The starting design was a nanobody against a restriction endonuclease from an Archaeoglobi archaeon, and it sat with CDR1 and CDR2 around the end of a target helix and the nearby loops.

Target sequence: MWQKFERFIEEIFSHHGYETIVHHVFFYRARRYEVDVLAVRDERVFAVDCKFYQNHWYRRSKIRGEAKRHSRRCEALSEKLGKRVIPLLVTLIEEDILMEEGCIIISHEKLNDFLLNAEIYLEELGVIF

Starting nanobody: EVQLVESGGGLVQPGGSLRLSCAASGFRVSAYVMSWVRQAPGKGLEWVSYINAYRGTTNYADSVKGRFTISRDNSKNTLYLQMNSLRAEDTASYYCARQSILTLEPDVWGQGTLVTVSS

Predicted structure:
């Protein structure tokens, strides 16, 4: 189930011209990390955490906790690559674009529009200037 | 068109200083890991220094640590190498390079500028 969701998210990025790596594993300061999708186009790098939550009872605090962890993961990747990596957490059921400790939280339904207008959204969120 | 152009090389006495410049066009130096690499006459390439695109973190080869300083001016889209306390063994052609985002291998090179350290 979640593997199909990850592939679906990867295919949206590919459709928008991103070069993608699924299940990217890296090591930084002797610690192993994995990102679900790493997407690169031009100078822009997204690292995506895909959360397949089907239950509306899922508390917002858990989503925010996952976003915080993903933001820290992307700090490590940015240090390793020497390039800013934009953390993105993609969910099945969350409808608003949110930001938690630098991680962008977005529903899969809004991902296409987000990528079409990425520069505008990233400026509004204070990620780029 | 992506391009790197070095300048500022020349003849200098041991203990002297030079500042090398690398003007970039077709991309922003602030967006890539940028490096200096040198080649002494008849020798292979030797990495000298880099500056990253995340926090501006710098790193240096042991042979130049404490003597050389890499920097960039984003408003001029230019990379610099300040070389102090120059030694005869620093004689080389100096190249600036842009490193690929994912592989970190150089993907764009300048044509080089010659530095000669001699009495």
């Amino acid at each position: 189930m979640w593997q199909k969701f990850e592939r679906f998210i990867e295919e949206i990025f590919s459709h928008h011209g991103y070069e993608t790596i699924v299940h990217h594993v890296f090591f930084y300061r002797a610690r192993r990390y994995e990102v679900d999708v790493l997407a690169v186009r031009d100078e822009r790098v997204f690292a995506v955490d895909c959360k397949f939550y089907q239950n509306h009872w899922y508390r917002r605090s858990k989503i925010r906790g996952e976003a915080k962890r993903h933001s820290r993961r992307c700090e490590a990747l940015s240090e390793k690559l020497g390039k800013r990596v934009i953390p993105l957490l993609v969910t099945l059921i969350e409808e608003d674009i949110l930001m938690e400790e630098g991680c962008i939280i977005i529903s899969h339904e809004k991902l296409n529009d987000f990528l079409l207008n990425a520069e505008i959204y990233l400026e509004e969120l204070g990620v780029i200037f | 068109e992506v391009q790197l152009v070095e300048s500022g090389g020349g003849l200098v006495q041991p203990g002297g200083s030079l500042r090398l410049s690398c003007a970039a066009s077709g991309f922003r130096v602030s967006a890539y890991v940028m490096s200096w690499v040198r080649q002494a006459p008849g020798k292979g390439l030797e990495w000298v220094s880099y500056i990253n695109a995340y926090r501006g973190t710098t790193n240096y080869a042991d042979s130049v640590k404490g003597r050389f300083t890499i920097s960039r001016d984003n408003s001029k889209n230019t990379l610099y190498l300040q070389m102090n306390s120059l030694r005869a063994e620093d004689t080389a052609s100096y190249y600036c390079a842009r490193q690929s985002i994912l592989t970190l291998e150089p993907d764009v090179w300048g044509q080089g500028t010659l530095v000669t350290v001699s009495s």

Numbered sequentially along each chain, the site comprised the target's helix ending at Leu81, the Gly82–Arg84 loop after it, Glu43 in another loop, and Val40 on a strand reached by CDR3. All structures and binding effects here were computed, not measured.

The first candidate was Y32H+Y54H. The binder's Tyr32 had rested on target Glu43, while Tyr54 lay across Ser78, Glu79 and Gly82–Arg84, with a backbone hydrogen bond to Gly82. Together, the mutations severely compromised predicted affinity. No reliable pose emerged, perhaps because histidine covers less surface than tyrosine, though neither mutation could be blamed alone.

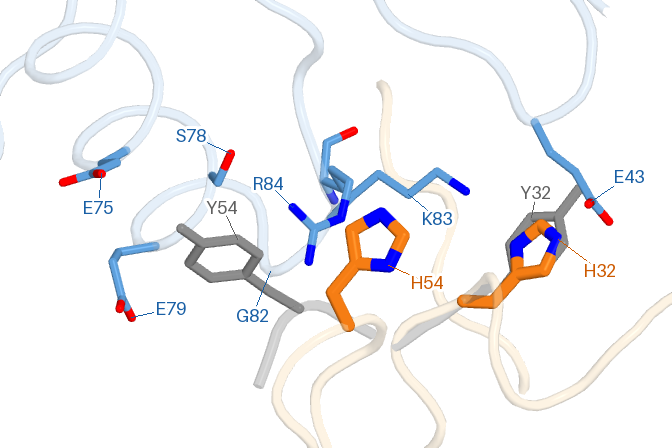
Y32H+Y54H overlaid on the earlier pose near target Glu43, Glu79 and Arg84, with old side chains gray, new ones orange and target residues blue. Here and below, any dashes link polar atoms that lie close in one sampled model; some don't hold up in repeat predictions, and the text doesn't count them.

N52K+R55S changed Asn52, which touched target Gly82, and Arg55, which formed a salt bridge with Glu79. This variant lost much of its predicted affinity. Its placement was uncertain; losing the charge pair or crowding Gly82 could each have contributed.

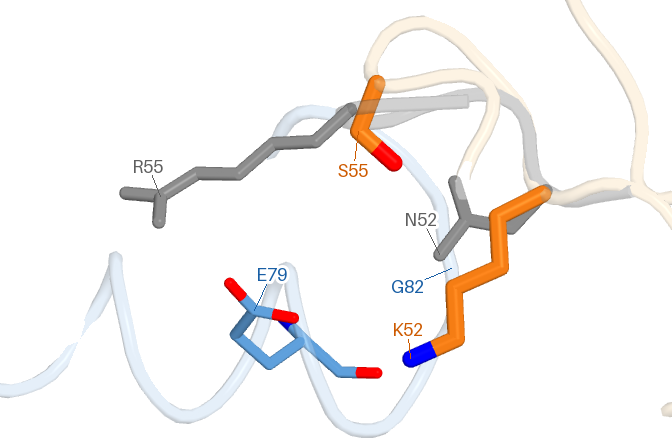
N52K+R55S on the earlier pose, beside target Glu79 and Gly82.

Y54K replaced only the tyrosine spanning the target's helix end and loop. It rendered the modelled binder far less sticky, with no dependable pose. A flexible lysine probably could not reproduce the ring's broad packing.

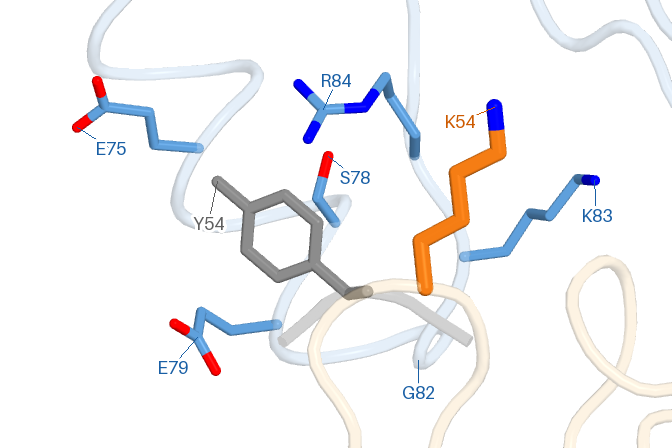
Y54K on the earlier pose, with target Ser78, Glu79 and Gly82–Arg84.

V33N altered a valine lying against target Gly82. The variant was expected to fall short of the parent sequence, the best design so far. Its contacts could not be assigned, but a polar amide may have been costly to bury there.

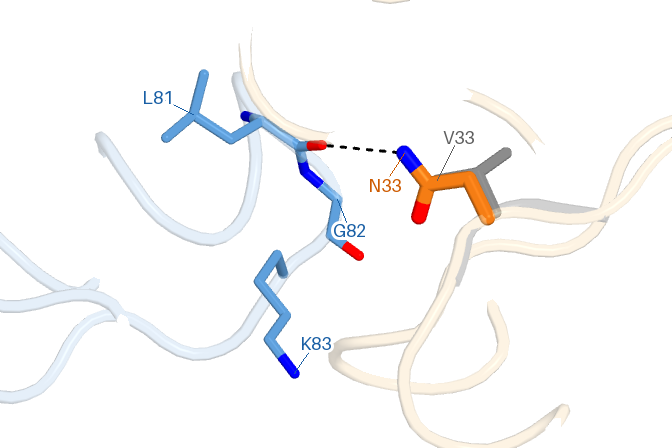
V33N beside target Leu81, Gly82 and Lys83.

Y32K+A53N changed the tyrosine on target Glu43 and an alanine whose backbone hydrogen-bonded to that of Gly82. Following these mutations, computed binding was sharply reduced. Although lysine could in principle pair with glutamate, no convincing complex formed, and the two effects could not be separated.

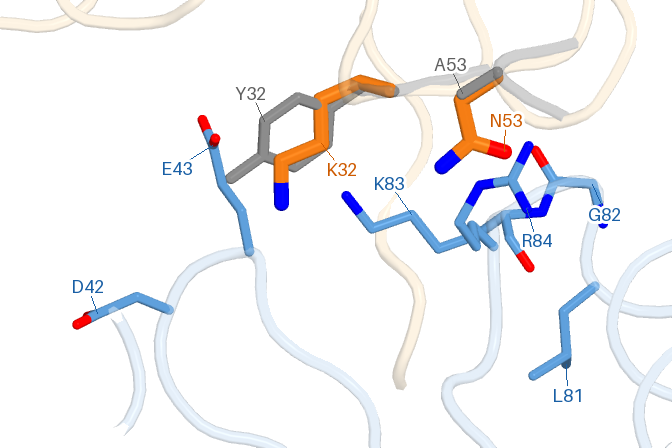
Y32K+A53N on the earlier pose, near target Asp42, Glu43 and Gly82.

Y54T+L102R replaced the tyrosine over the helix end and a CDR3 leucine touching target Val40. The pair likely made a much looser binder. The pose was unresolved; threonine offers little of a ring's surface, and arginine may have suited the nonpolar valine poorly.

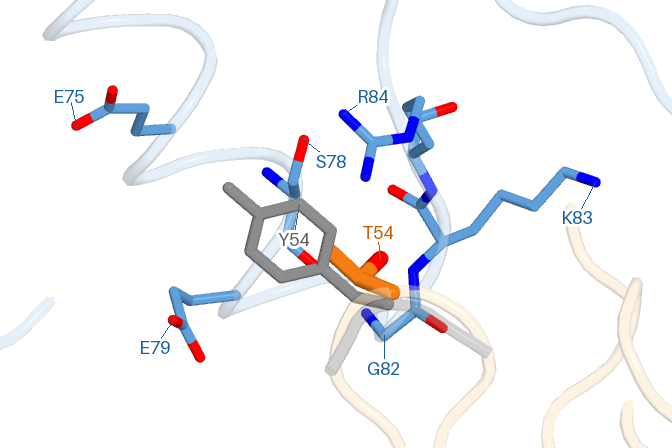
Y54T on the earlier pose, facing target Ser78, Glu79 and Gly82–Arg84.

N52R+S100A changed the asparagine against target Gly82 and a serine with no lasting target contact. Introduced into the binder, they gave a far lower predicted affinity and no trustworthy pose. Arginine's bulk was the more obvious suspect, though it was not tested alone.

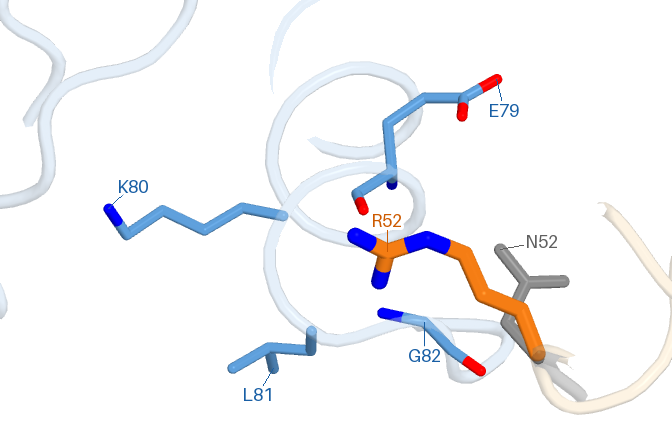
N52R on the earlier pose, beside target Glu79–Gly82.

A31G+Y32W changed neighbouring CDR1 residues that both touched target Glu43, with Ala31 also making a backbone hydrogen bond to Lys83. The variant gained predicted affinity and became the parent sequence. Gly31 gave up the Glu43 contact but kept the hydrogen bond, Trp32 covered both Asp42 and Glu43, and the binder's Ile101 now reached Glu43. The larger ring plausibly helped, although glycine's share remained unknown.

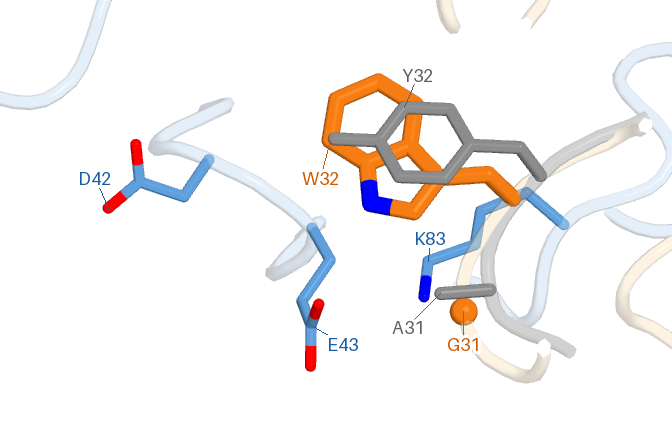
A31G+Y32W with target Asp42, Glu43 and Lys83.

W32H exchanged that tryptophan, lying on target Asp42 and Glu43, for histidine. In the prediction, it left the binder much less sticky and without a settled pose. This single change suggested that position 32 needed a larger, less polar ring.

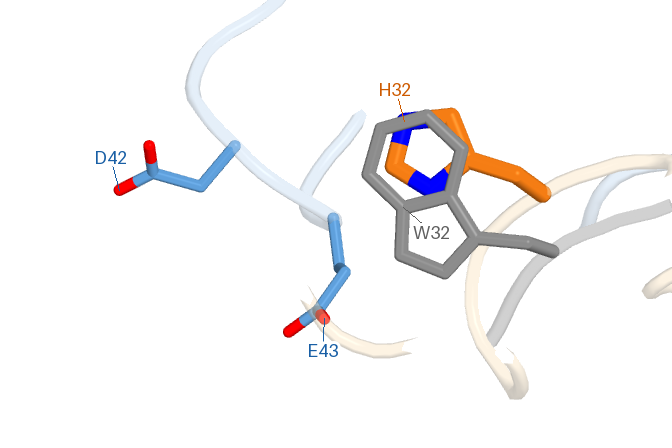
W32H next to target Asp42 and Glu43.

L104Q changed a CDR3 leucine that only grazed target Lys80 and Leu81. This candidate was expected to surpass the parent sequence by a wide margin, and it was carried forward. Gln104 settled against Leu81, while the binder's Ile101 lost a contact with Lys83. Glutamine may suit a partly exposed edge, packing with its stem while its amide stays hydrated, but the contacts did not explain so large a gain.

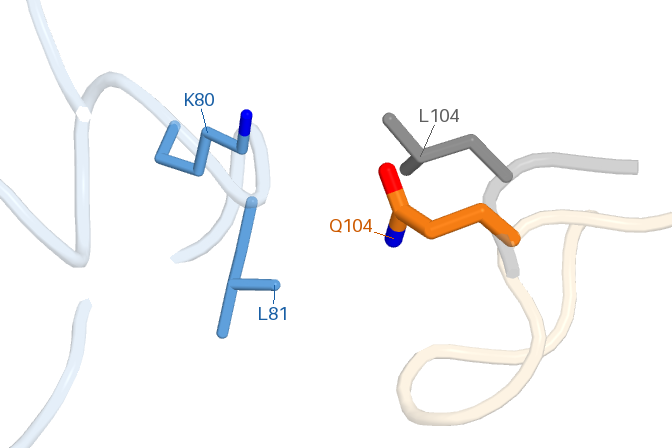
L104Q beside target Lys80 and Leu81.

N52L put leucine in place of the asparagine touching target Gly82. Modelled binding was greatly reduced, and no clear pose remained. The site may have tolerated neither the extra bulk nor the loss of polarity.

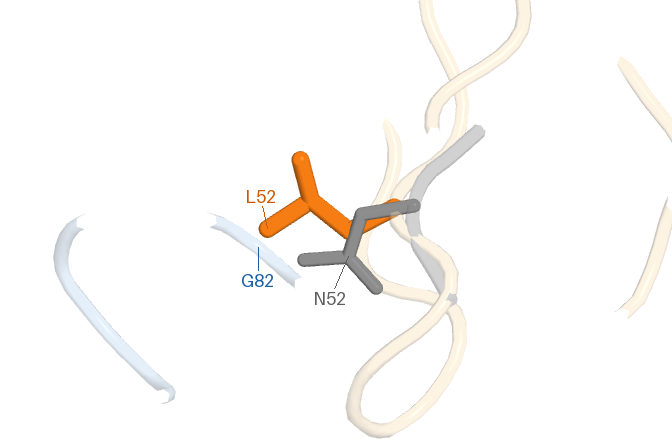
N52L next to target Gly82.

Q104N shortened the glutamine resting on target Leu81 by one methylene. It likely made the binder looser than the parent sequence. Asn104 had no persistent target contact, suggesting that an amide needed enough reach to be useful here.

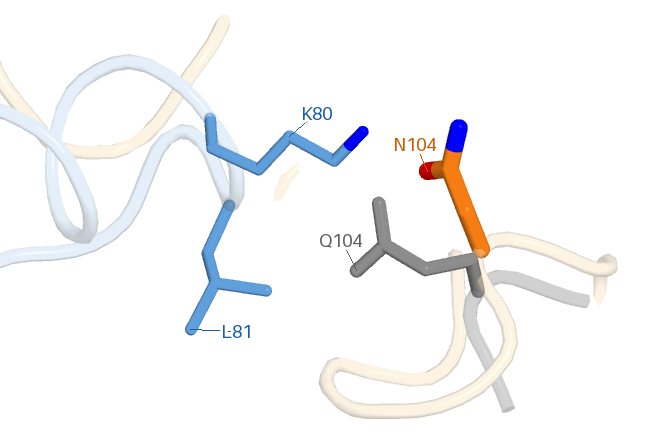
Q104N with target Lys80 and Leu81.

N52A trimmed the side chain against target Gly82 to a methyl group. Predicted affinity was compromised, though less than with leucine. Ala52 still touched Gly82, so a small residue apparently fitted, while asparagine supplied something extra that the contacts did not reveal.

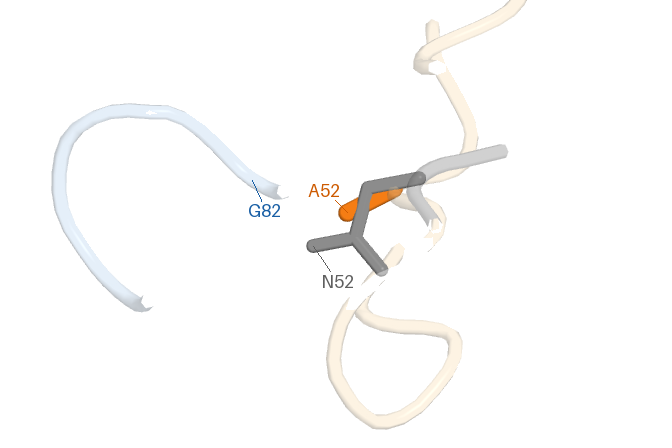
N52A beside target Gly82.

N52Q+Y54N lengthened the amide against target Gly82 and removed the ring covering the helix end. The variant lost a great deal of computed affinity and could not be placed reliably. Either mutation might have sufficed, given the single changes at these positions.

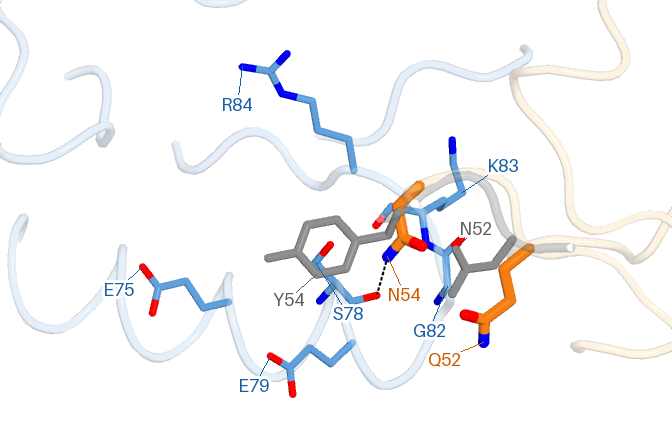
N52Q+Y54N near target Ser78, Glu79 and Gly82–Arg84.

A53E changed an alanine that, in the parent sequence, touched target Lys83 and shared a backbone hydrogen bond with Gly82. It rendered the modelled binder stickier and was kept. Glu53 preserved both contacts and added a hydrogen bond to the backbone of Arg84. Elsewhere, the binder's Arg28 regained a salt bridge to Glu43 seen in the starting design, and Ile101 returned to Lys83. A carboxylate probably suited this loop because it can accept a backbone hydrogen bond and complement the nearby positive charges.

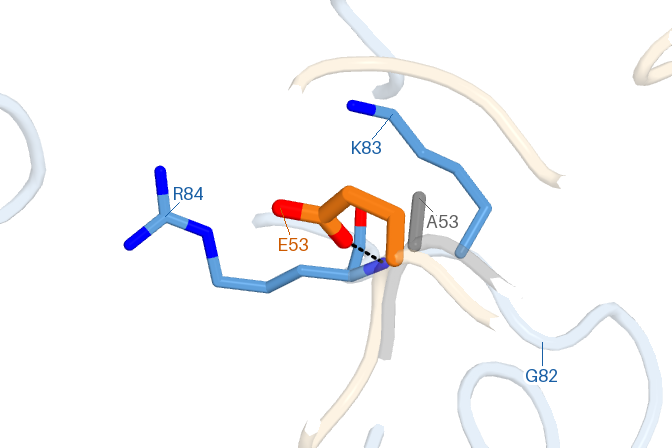
A53E with target Gly82, Lys83 and Arg84.

Y54K came up again in this new background, where Tyr54 still spanned target Ser78, Glu79 and Gly82–Arg84. The candidate was expected to fall far short of the parent sequence. No credible pose appeared, so the accumulated mutations apparently could not compensate for the missing ring.

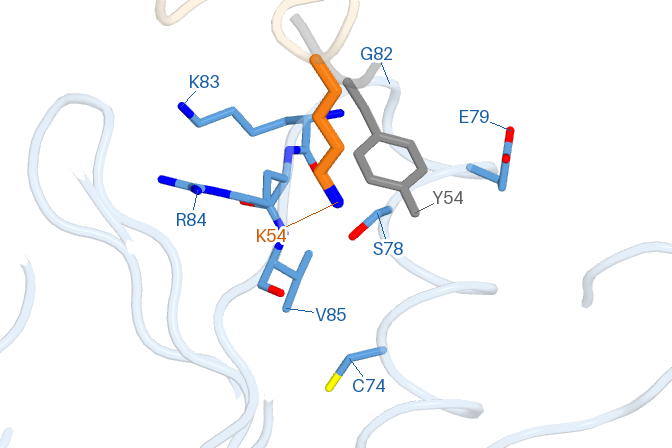
Y54K on the earlier pose, among target Ser78, Glu79 and Gly82–Val85.

G31N added a side chain to the glycine whose backbone bonded to target Lys83. Predicted binding was essentially unaltered, and the parent sequence stayed. Asn31 kept the hydrogen bond and touched Glu43, but the binder's Arg28 lost its salt bridge to that glutamate, possibly an even trade.

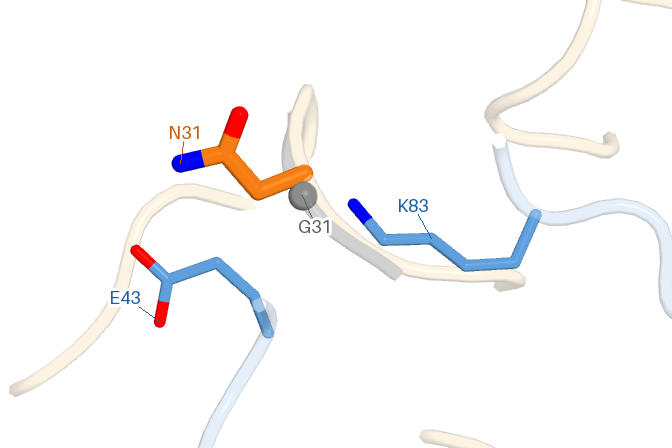
G31N near target Glu43 and Lys83.

The best design overall carried A31G+Y32W+A53E+L104Q: EVQLVESGGGLVQPGGSLRLSCAASGFRVSGWVMSWVRQAPGKGLEWVSYINEYRGTTNYADSVKGRFTISRDNSKNTLYLQMNSLRAEDTASYYCARQSILTQEPDVWGQGTLVTVSS

It was predicted to bind far better than the starting design, with moderate confidence in its modelled interface.

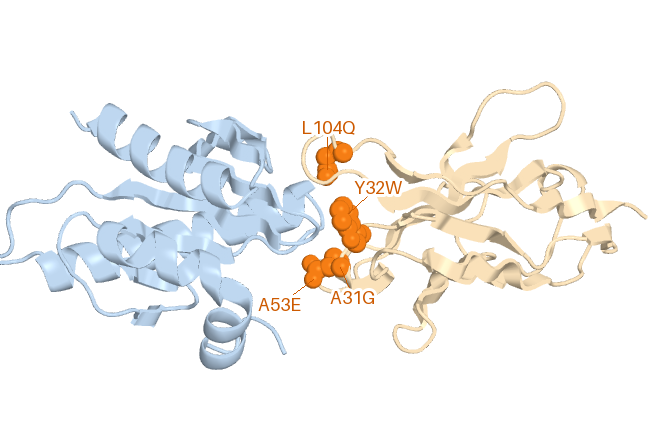
The final complex, with the target pale blue, the binder pale orange and side chains differing from the start as orange spheres.

Overall, the predictions favored a binder that gripped the target's Gly82–Arg84 loop through hydrogen bonds from positions 31, 53 and 54, with large aromatics on either side: tyrosine at 54 over the helix end and tryptophan at 32 on Asp42 and Glu43. Against target Gly82 they preferred compact asparagine at 52 and nonpolar valine at 33, with glutamate at 53 reaching the Arg84 backbone. Glutamine did best at 104 beside Leu81, while position 31 accepted glycine or asparagine.

Around that core, the binder's Arg28 and Arg55 paired with target Glu43 and Glu79, and its Ile101 and Leu102 covered the strand surface around Val40, although none of these was tested alone. The predictions argued against smaller or nonaromatic residues at 32 and 54, asparagine at 33 or 104, and replacing Asn52, especially with anything bulkier.